User: What is the target, and where does the binder sit on it?

Reply: It is a PTS EIIA type-2 domain-containing protein from Chromatiales. The site combines helix surfaces with neighbouring strands and loops. Structures here are computed, as is every verdict on whether a change strengthens, weakens or preserves binding; nothing is measured.

User: Here are the sequences.

Target: MNIAELFPLQHILIDEVYQSRKRVLEVLAGLLADDQLGGQSATHIYEILIERERLGCTAIGHGIAIPHGRDSETLRPRGALIRLTEGIDFGASDNEPVNLIIGFIVPEECPEAHLMVLGSLAEHLSSPDDRDAIMQAQSPERVRNLLIEWLHDPPAADAE

Starting minibinder: GPEEEIRRILRRMAREDRTARSYVRGVRELRKIARRFGITFREIAAAYDRLPSRHRVALALLLAAVFMYDR

Backbone model:
Amino acid sequence: MNIAELFPLQHILIDEVYQSRKRVLEVLAGLLADDQLGGQSATHIYEILIERERLGCTAIGHGIAIPHGRDSETLRPRGALIRLTEGIDFGASDNEPVNLIIGFIVPEECPEAHLMVLGSLAEHLSSPDDRDAIMQAQSPERVRNLLIEWLHDPPAADAE
Amino acid sequence: GPEEEIRRILRRMAREDRTARSYVRGVRELRKIARRFGITFREIAAAYDRLPSRHRVALALLLAAVFMYDR
């Protein structure tokens, strides 16, 4: 999987100000629907994200939420990242405001090989230093380069 | 039973894990049990919500993987 295509620079917004979970999910859906090929409407993607949220909030602690969904018309996985200057209420069970949103839309038939990418994301987001690096990055380009560095790589994880 | 196996996997991941390898192993095991016993995502999410460590990043991304790559 090409991580630079998973997180195009245009899908990374930092220093944003929104006041509600609904508005953030609308913006996120617009980014994930922003596509040169195989297009889906932002409304369609928003509905997918909301349907997943109704099954359980995607806030994961540490001010992070990971909205996601599957879409039958999506040809390859797509991601987006929104960093907010102030956290918003995302419905997190720890009552911590969310200020980092990392969203995904994937095809209905998606290779299991993509699990290593999600595993690498889990590994890095578990690290306080890596969370701080994302939150302190001063440009969308720096954020994207961190994601490429973190997620570009499967071989070492299977070396046992 | 199958609910206890799901909880065992979730507790192991809450306890052990910070590597991509252990994340992938947990996802594969959970999907295998869920398919074998007809367990729904809603049931897995309910088991997740009852864990004291439900805020751990690896567990939350495990739910995302199960939702995105399983039916």
């Amino acid at each position: 999987m090409n991580i630079a295509e998973l997180f195009p620079l245009q899908h990374i917004l930092i220093d944003e100000v929104y006041q509600s979970r609904k508005r953030v999910l609308e913006v996120l859906a617009g980014l994930l629907a922003d596509d040169q090929l195989g297009g889906q409407s932002a409304t369609h993607i928003y509905e997918i994200l909301i349907e997943r949220e109704r099954l359980g909030c995607t806030a994961i602690g540490h001010g992070i939420a990971i909205p996601h969904g599957r879409d039958s018309e999506t040809l390859r996985p797509r991601g987006a990242l929104i960093r907010l200057t102030e956290g918003i209420d995302f419905g997190a069970s720890d009552n911590e405001p969310v200020n980092l949103i990392i969203g995904f839309i994937v095809p209905e038939e998606c290779p299991e090989a993509h699990l290593m990418v999600l595993g690498s994301l889990a590994e890095h987001l578990s690290s306080p230093d890596d969370r701080d690096a994302i939150m302190q990055a001063q440009s969308p380009e720096r954020v994207r380069n961190l994601l490429i560095e973190w997620l570009h790589d499967p071989p070492a994880a299977d070396a046992e | 039973g199958p609910e206890e196996e799901i909880r065992r996997i979730l507790r192991r991941m809450a306890r052990e894990d910070r590597t991509a390898r252990s994340y992938v192993r947990g996802v594969r095991e959970l999907r295998k049990i869920a398919r074998r016993f007809g367990i729904t995502f809603r049931e897995i999410a309910a088991a997740y919500d009852r864990l004291p460590s439900r805020h751990r990043v690896a567990l939350a991304l495990l739910l995302a993987a199960v939702f995105m790559y399983d039916r």

How do they meet?

Reply: Binder helix 2 lies along the target helix bearing Leu115, Met116 and Gly119. Helix 3 reaches target Arg52 and Leu55, and helix 4 runs from target Ile60 to the His68 strand. Each mutant is compared with the template, the best design so far.

User: What do Ala20Ser, Tyr23Arg and Val24Ser do together?

Reply: They bring a large predicted loss, with no reliable pose. The original helix 2 residues cover target Leu115, Met116, Leu118, Gly119 and Ala122. Polar replacements probably suit this greasy surface poorly, though their effects can't be separated.

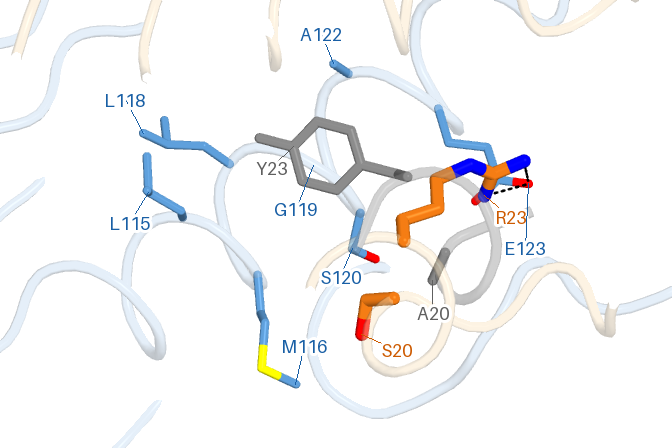
Ala20Ser and Tyr23Arg near target Met116, Leu118 and Gly119, with old side chains gray, new ones orange and target residues blue. In every panel, a dashed line is a polar contact in that particular model; the text follows the consensus of the predictions, so the two can differ.

User: And Ala58Phe with Met68Phe?

Reply: This mutant scores level with the template, which stays. In helix 4, Phe58 rests on target Ala122, which alanine only grazed. Phe68 keeps methionine's contacts and adds target Gly69 and a backbone hydrogen bond to Arg70, without net benefit.

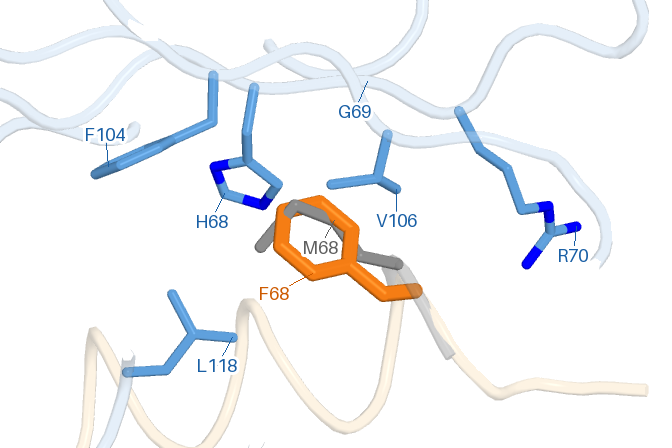
Met68Phe beside target His68, Gly69, Arg70 and Val106.

User: What about Arg54Leu?

Reply: It underperforms in silico, and its placement is uncertain. Binder Arg54, in helix 4, has no stable target contact, so contacts don't explain the loss.

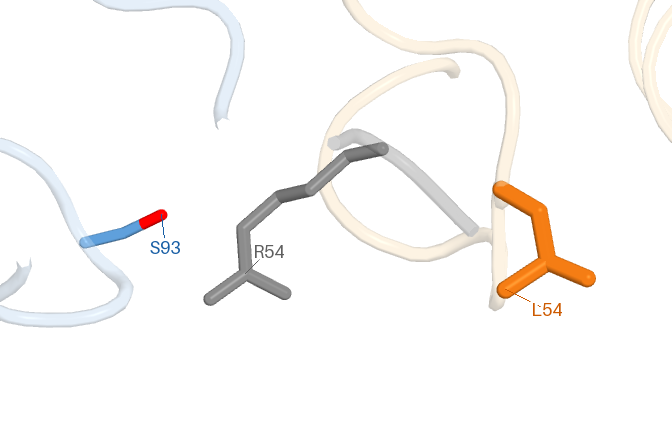
Arg54Leu laid onto the template's pose near target Ser93.

User: Ala20Glu?

Reply: It scores far below the template, without a dependable pose. Binder Ala20 nestles against target Met116 and Gly119, its backbone hydrogen-bonded to Glu123. A longer, negative side chain may crowd this spot and repel that glutamate.

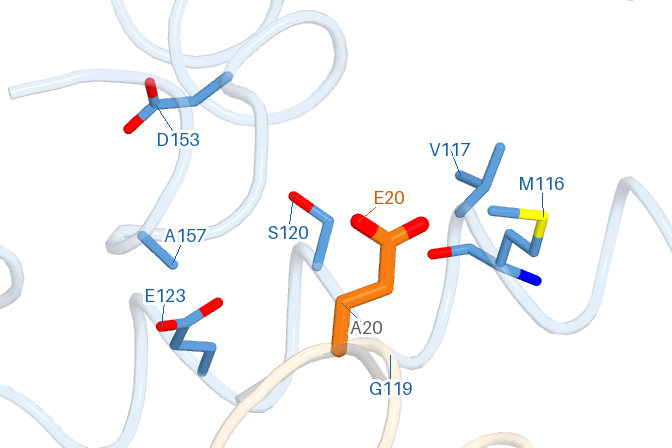
Ala20Glu near target Met116, Gly119 and Glu123.

User: How does Phe41Met fare?

Reply: It is a predicted loss, with no convincing pose. In helix 3, Phe41 lies against target Arg52 and Leu55. Flexible methionine may cover them less well than a rigid ring.

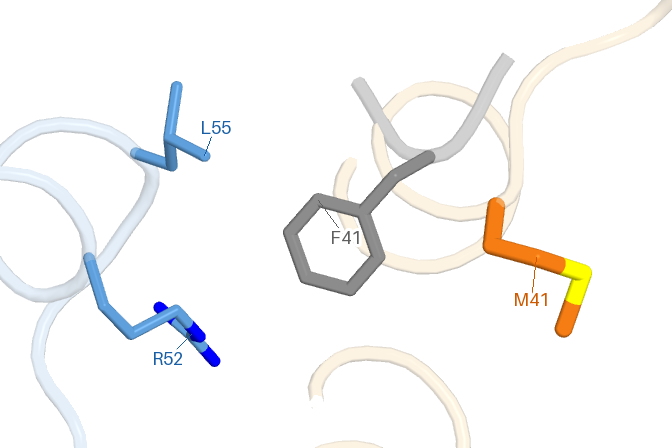
Phe41Met laid onto the template's pose beside target Arg52 and Leu55.

User: And Tyr23Phe?

Reply: It outperforms the template in silico and replaces it. Both rings touch target Leu118, Gly119 and Ala122. Only the hydroxyl goes, suggesting that this nonpolar patch prefers a ring without a polar group to bury.

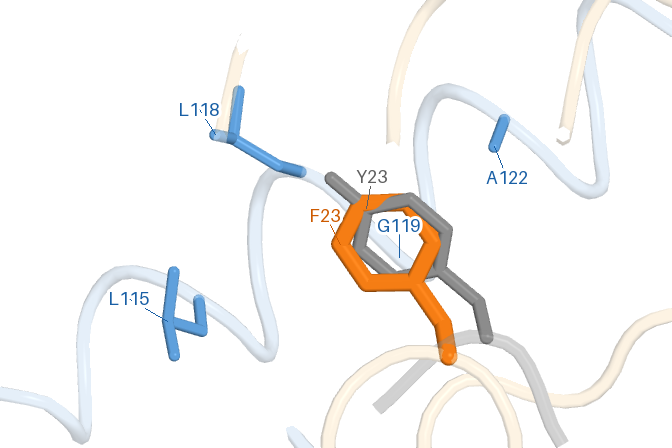
Tyr23Phe beside target Leu118, Gly119 and Ala122.

User: What does Ala60Lys do?

Reply: The prediction is unchanged, so alanine stays. Either side chain on helix 4 leans on target Ile60, and lysine's charge finds no partner.

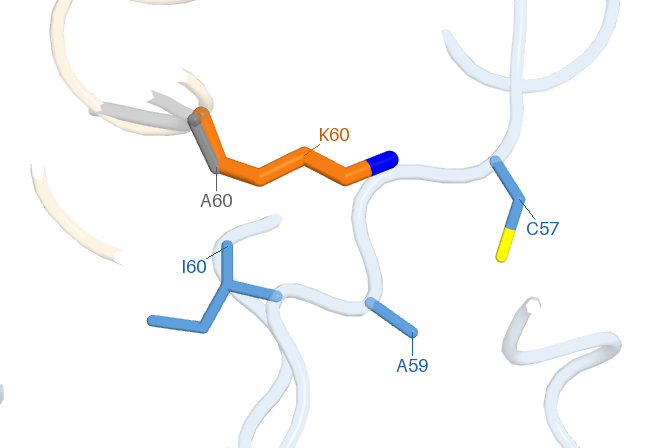
Ala60Lys near target Cys57, Ala59 and Ile60.

User: Ala45Gln with Arg56Lys?

Reply: The pair is a predicted gain and enters the template. Ala45 in helix 3 only brushed target Leu55, whereas glutamine contacts Leu55 and Gly56 and hydrogen-bonds to Arg52. Binder Lys56 swaps arginine's faint touch on target Ile60 for a hydrogen bond to Ser93. Either new bond could help. Meanwhile, binder Val57 shifts from target Ile60 and Leu125 to His62.

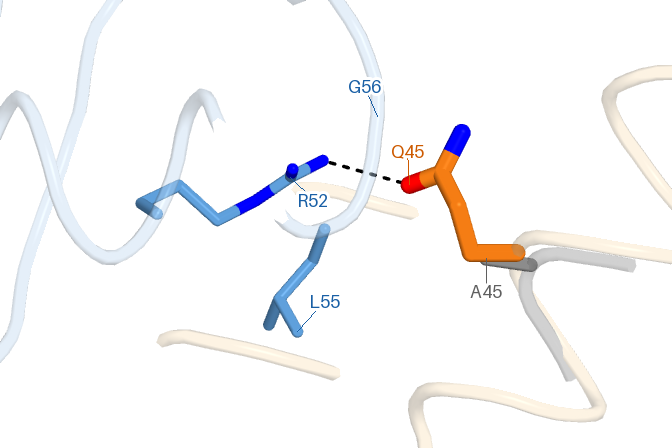
Ala45Gln beside target Arg52, Leu55 and Gly56.

User: What about Phe23Leu, Arg31Lys and Gln45Gly?

Reply: They score far below the template, and no trustworthy pose emerges. The binder gives up the ring over target Gly119 and the side chain bonded to target Arg52. Those seem likelier causes than Arg31, which by now only grazes target Glu112.

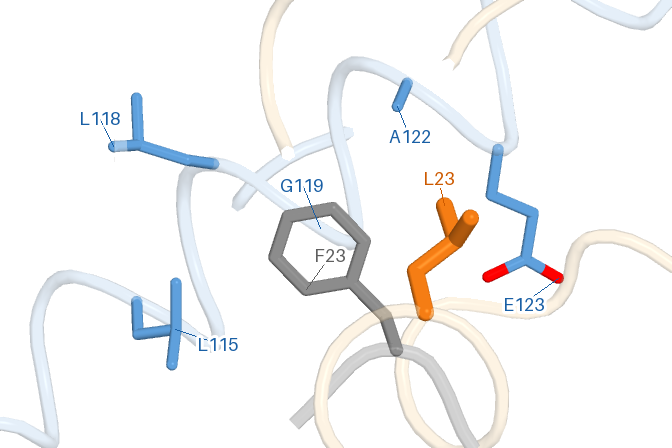
Phe23Leu near target Leu118, Gly119 and Ala122.

User: And Ala20Pro, Arg28Tyr and Lys32Arg?

Reply: This mutant scores above the template and takes over. Binder Pro20 loses the backbone bond to target Glu123 but keeps Met116 and Gly119, adding Ser120 and Pro154. Binder Tyr28 trades a salt bridge with target Glu112 for contact with Leu115, while position 32 stays off the interface. Nonpolar packing may outweigh the lost polar links, but no change is isolated.

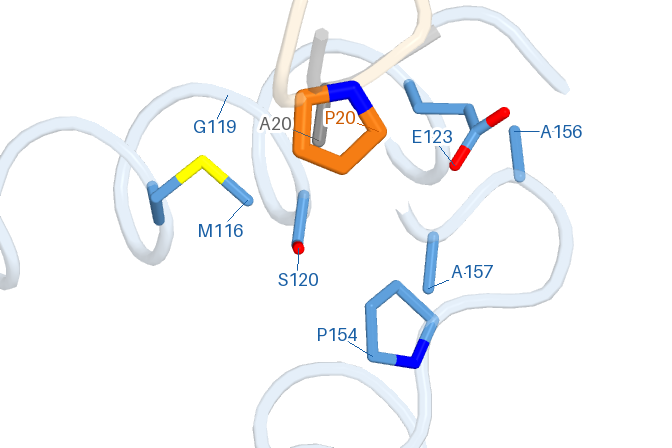
Ala20Pro near target Met116, Gly119, Ser120 and Pro154.

User: Ala60Gly, Met68Leu and Tyr69Leu?

Reply: Together they give a predicted gain and are carried forward. Binder Gly60 only skims target Ile60, and binder Val57 gains a backbone-to-backbone hydrogen bond with that isoleucine, perhaps through a closer approach. Binder Leu68 adds target Gly69 to His68 and Val106. Binder Leu69 keeps target Leu115 but gives up Val106, Cys110 and His114. The credit can't be divided.

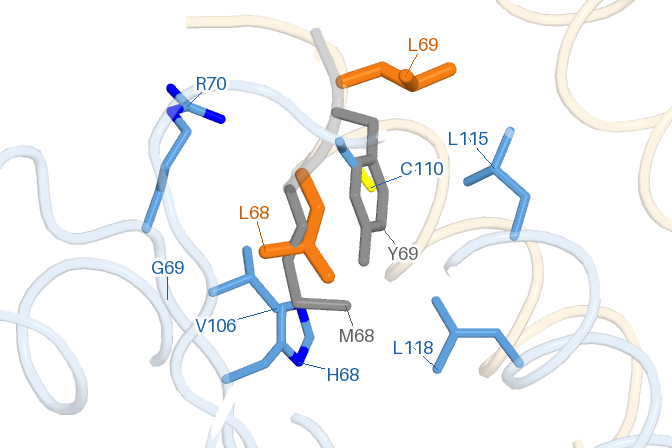
Met68Leu and Tyr69Leu near target His68, Val106 and Leu115.

User: How about Thr19Ser, Phe41Pro and His55Asp?

Reply: They score about even with the template and aren't kept. Binder Pro41 retains target Leu55 but loses Arg52, loop residue Ser19 just reaches target Glu123, and binder position 55 stays clear. Binder Phe67 also loses target His68 and Arg70. The ring at 41 is apparently dispensable in this combination.

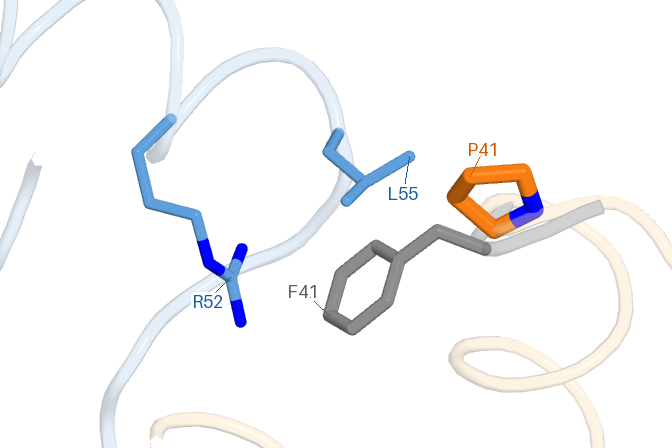
Phe41Pro beside target Arg52 and Leu55.

User: Val27Ile, Phe41Val and Ala65Leu?

Reply: The predicted loss is large. Binder Val41 keeps only target Leu55, while Ile27 and Leu65 lose their predecessors' light contact with target Leu115. Binder Phe23 slips off target Leu118, and Phe67 off Leu55. Since the proline mutant tolerates losing the ring at 41, extra bulk at 27 or 65 may be disturbing the helices.

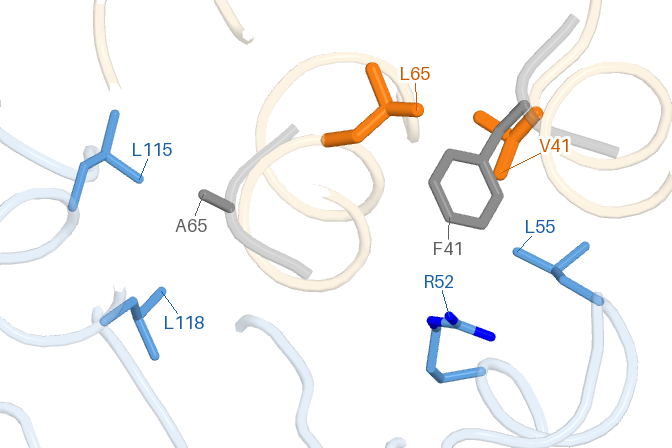
Phe41Val and Ala65Leu near target Arg52, Leu55, Leu115 and Leu118.

User: And Val57Ile?

Reply: It ties in silico, so valine stays. Isoleucine preserves the backbone bond and packing around target Ile60, Leu125 and Ser126. Reaching target His62 and Arg131 as well brings no evident advantage.

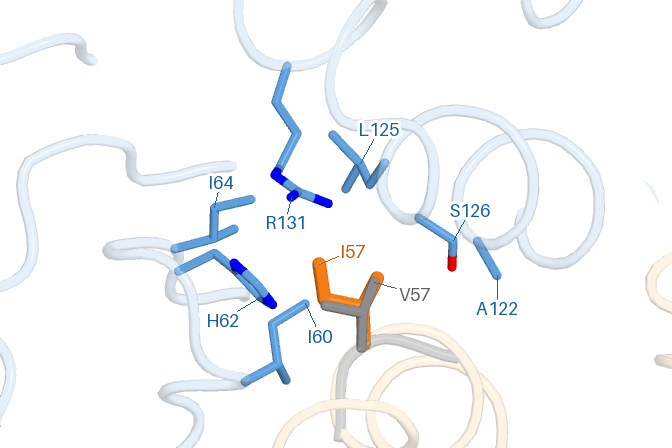
Val57Ile among target Ile60, His62, Leu125 and Arg131.

User: What do Phe23Leu, Phe67Met and Leu68Thr do?

Reply: They underperform heavily in silico. Binder Leu23 retains only target Gly119, Met67 loses target Arg52 and Leu55, and Thr68 loses target His68 and Gly69. Binder Val57's backbone bond also disappears. Thinner packing across the site probably explains the drop.

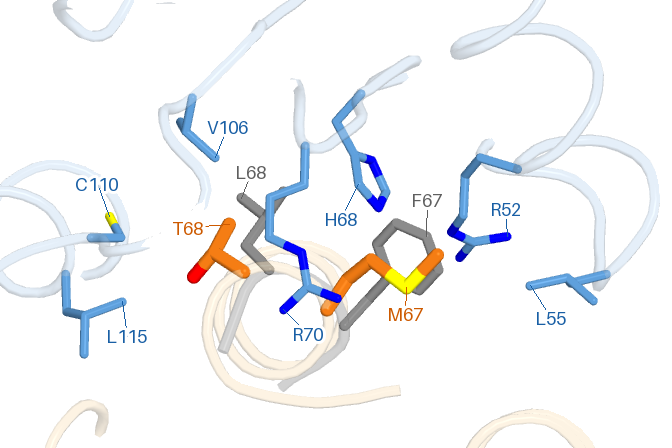
Leu68Thr and Phe67Met near target Arg52, Leu55, His68 and Val106.

User: Gln45Lys with Gly60Ile?

Reply: The pair scores far below the template and yields no credible pose. Lysine puts a positive charge where glutamine hydrogen-bonded to target Arg52. Branched isoleucine might also obstruct the approach to target Ile60, although flexible lysine was tolerated at binder position 60 earlier.

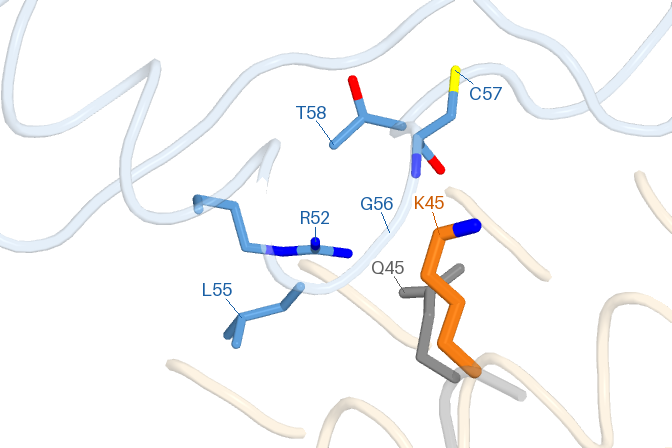
Gln45Lys laid onto the template's pose near target Arg52, Leu55 and Gly56.

User: Arg42Leu?

Reply: Predicted binding holds steady, and the template stands. Both side chains on helix 3 touch target Leu55, so the charge appears unimportant.

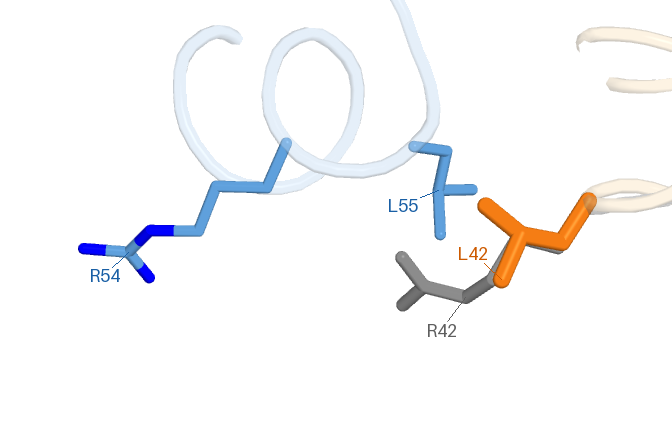
Arg42Leu beside target Arg54 and Leu55.

User: What about Val24Ala, Gly60Arg and Leu69Glu?

Reply: A large predicted loss follows, with the pose unresolved. Binder Val24 covered target Glu112, Leu115 and Met116, and Leu69 also touched Leu115. Shrinking one and charging the other plausibly spoils that packing, though arginine replacing glycine near target Ile60 could contribute.

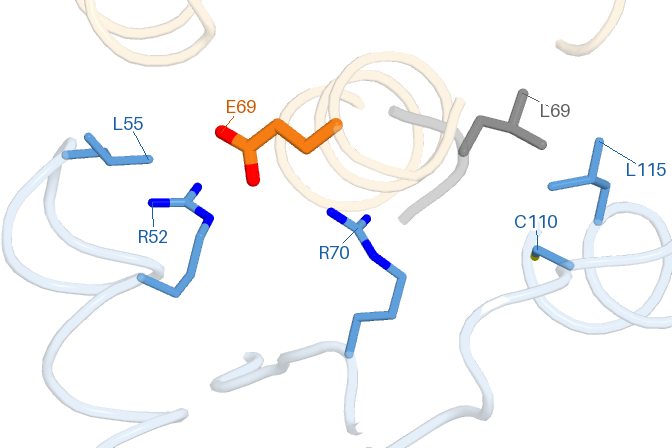
Leu69Glu laid onto the template's pose near target Cys110 and Leu115.

User: And Leu61Met, Leu69Ser and Arg71Ala?

Reply: They score on a par with the template and aren't adopted. Binder Met61 keeps target Ile66, Leu121 and Ala122, adding Ile60 and Leu118. Ser69 exchanges target Leu115 for Cys110. At the binder's tail, Ala71 removes a like-charge pairing with target Arg70, but Leu68 loses its backbone bond there. These effects may cancel.

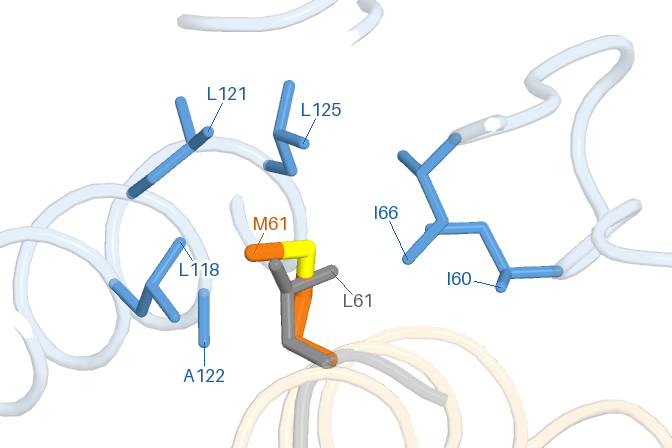
Leu61Met among target Ile60, Ile66, Leu118 and Leu121.

User: Which design comes out best?

Reply: The template carrying Ala20Pro, Tyr23Phe, Arg28Tyr, Lys32Arg, Ala45Gln, Arg56Lys, Ala60Gly, Met68Leu and Tyr69Leu. It scores far above the start, with a confidently modelled interface.

Final sequence: GPEEEIRRILRRMAREDRTPRSFVRGVYELRRIARRFGITFREIQAAYDRLPSRHKVALGLLLAAVFLLDR

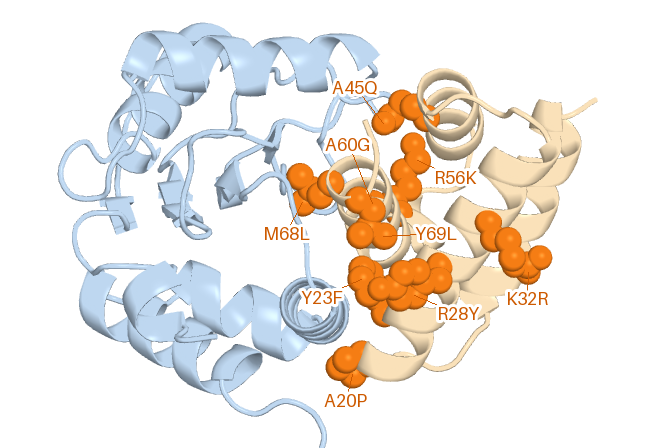
The final complex, target pale blue and binder pale orange, with side chains that differ from the start as orange spheres.

User: So what does this target want from a binder?

Reply: The predictions favor nonpolar cover from target Leu115 to Ala122: a compact residue such as proline at binder position 20, phenylalanine at 23, valine at 24 and tyrosine at 28. On helix 4, they favor valine or isoleucine at 57, leucine or methionine at 61, phenylalanine at 67 and a sizeable hydrophobic residue at 68, with backbone bonds to target Ile60 and Arg70. Binder Gln45 and Lys56 supply hydrogen bonds to target Arg52 and Ser93, and Gly60 appears to allow a close fit.

The clearest single changes to avoid are glutamate at 20, methionine at 41 and leucine at 54. Evidence from combined changes is less certain, but argues against polar or smaller residues at 23 and 24, extra bulk at 27 and 65, glycine or lysine at 45, and weaker packing at 67 and 68.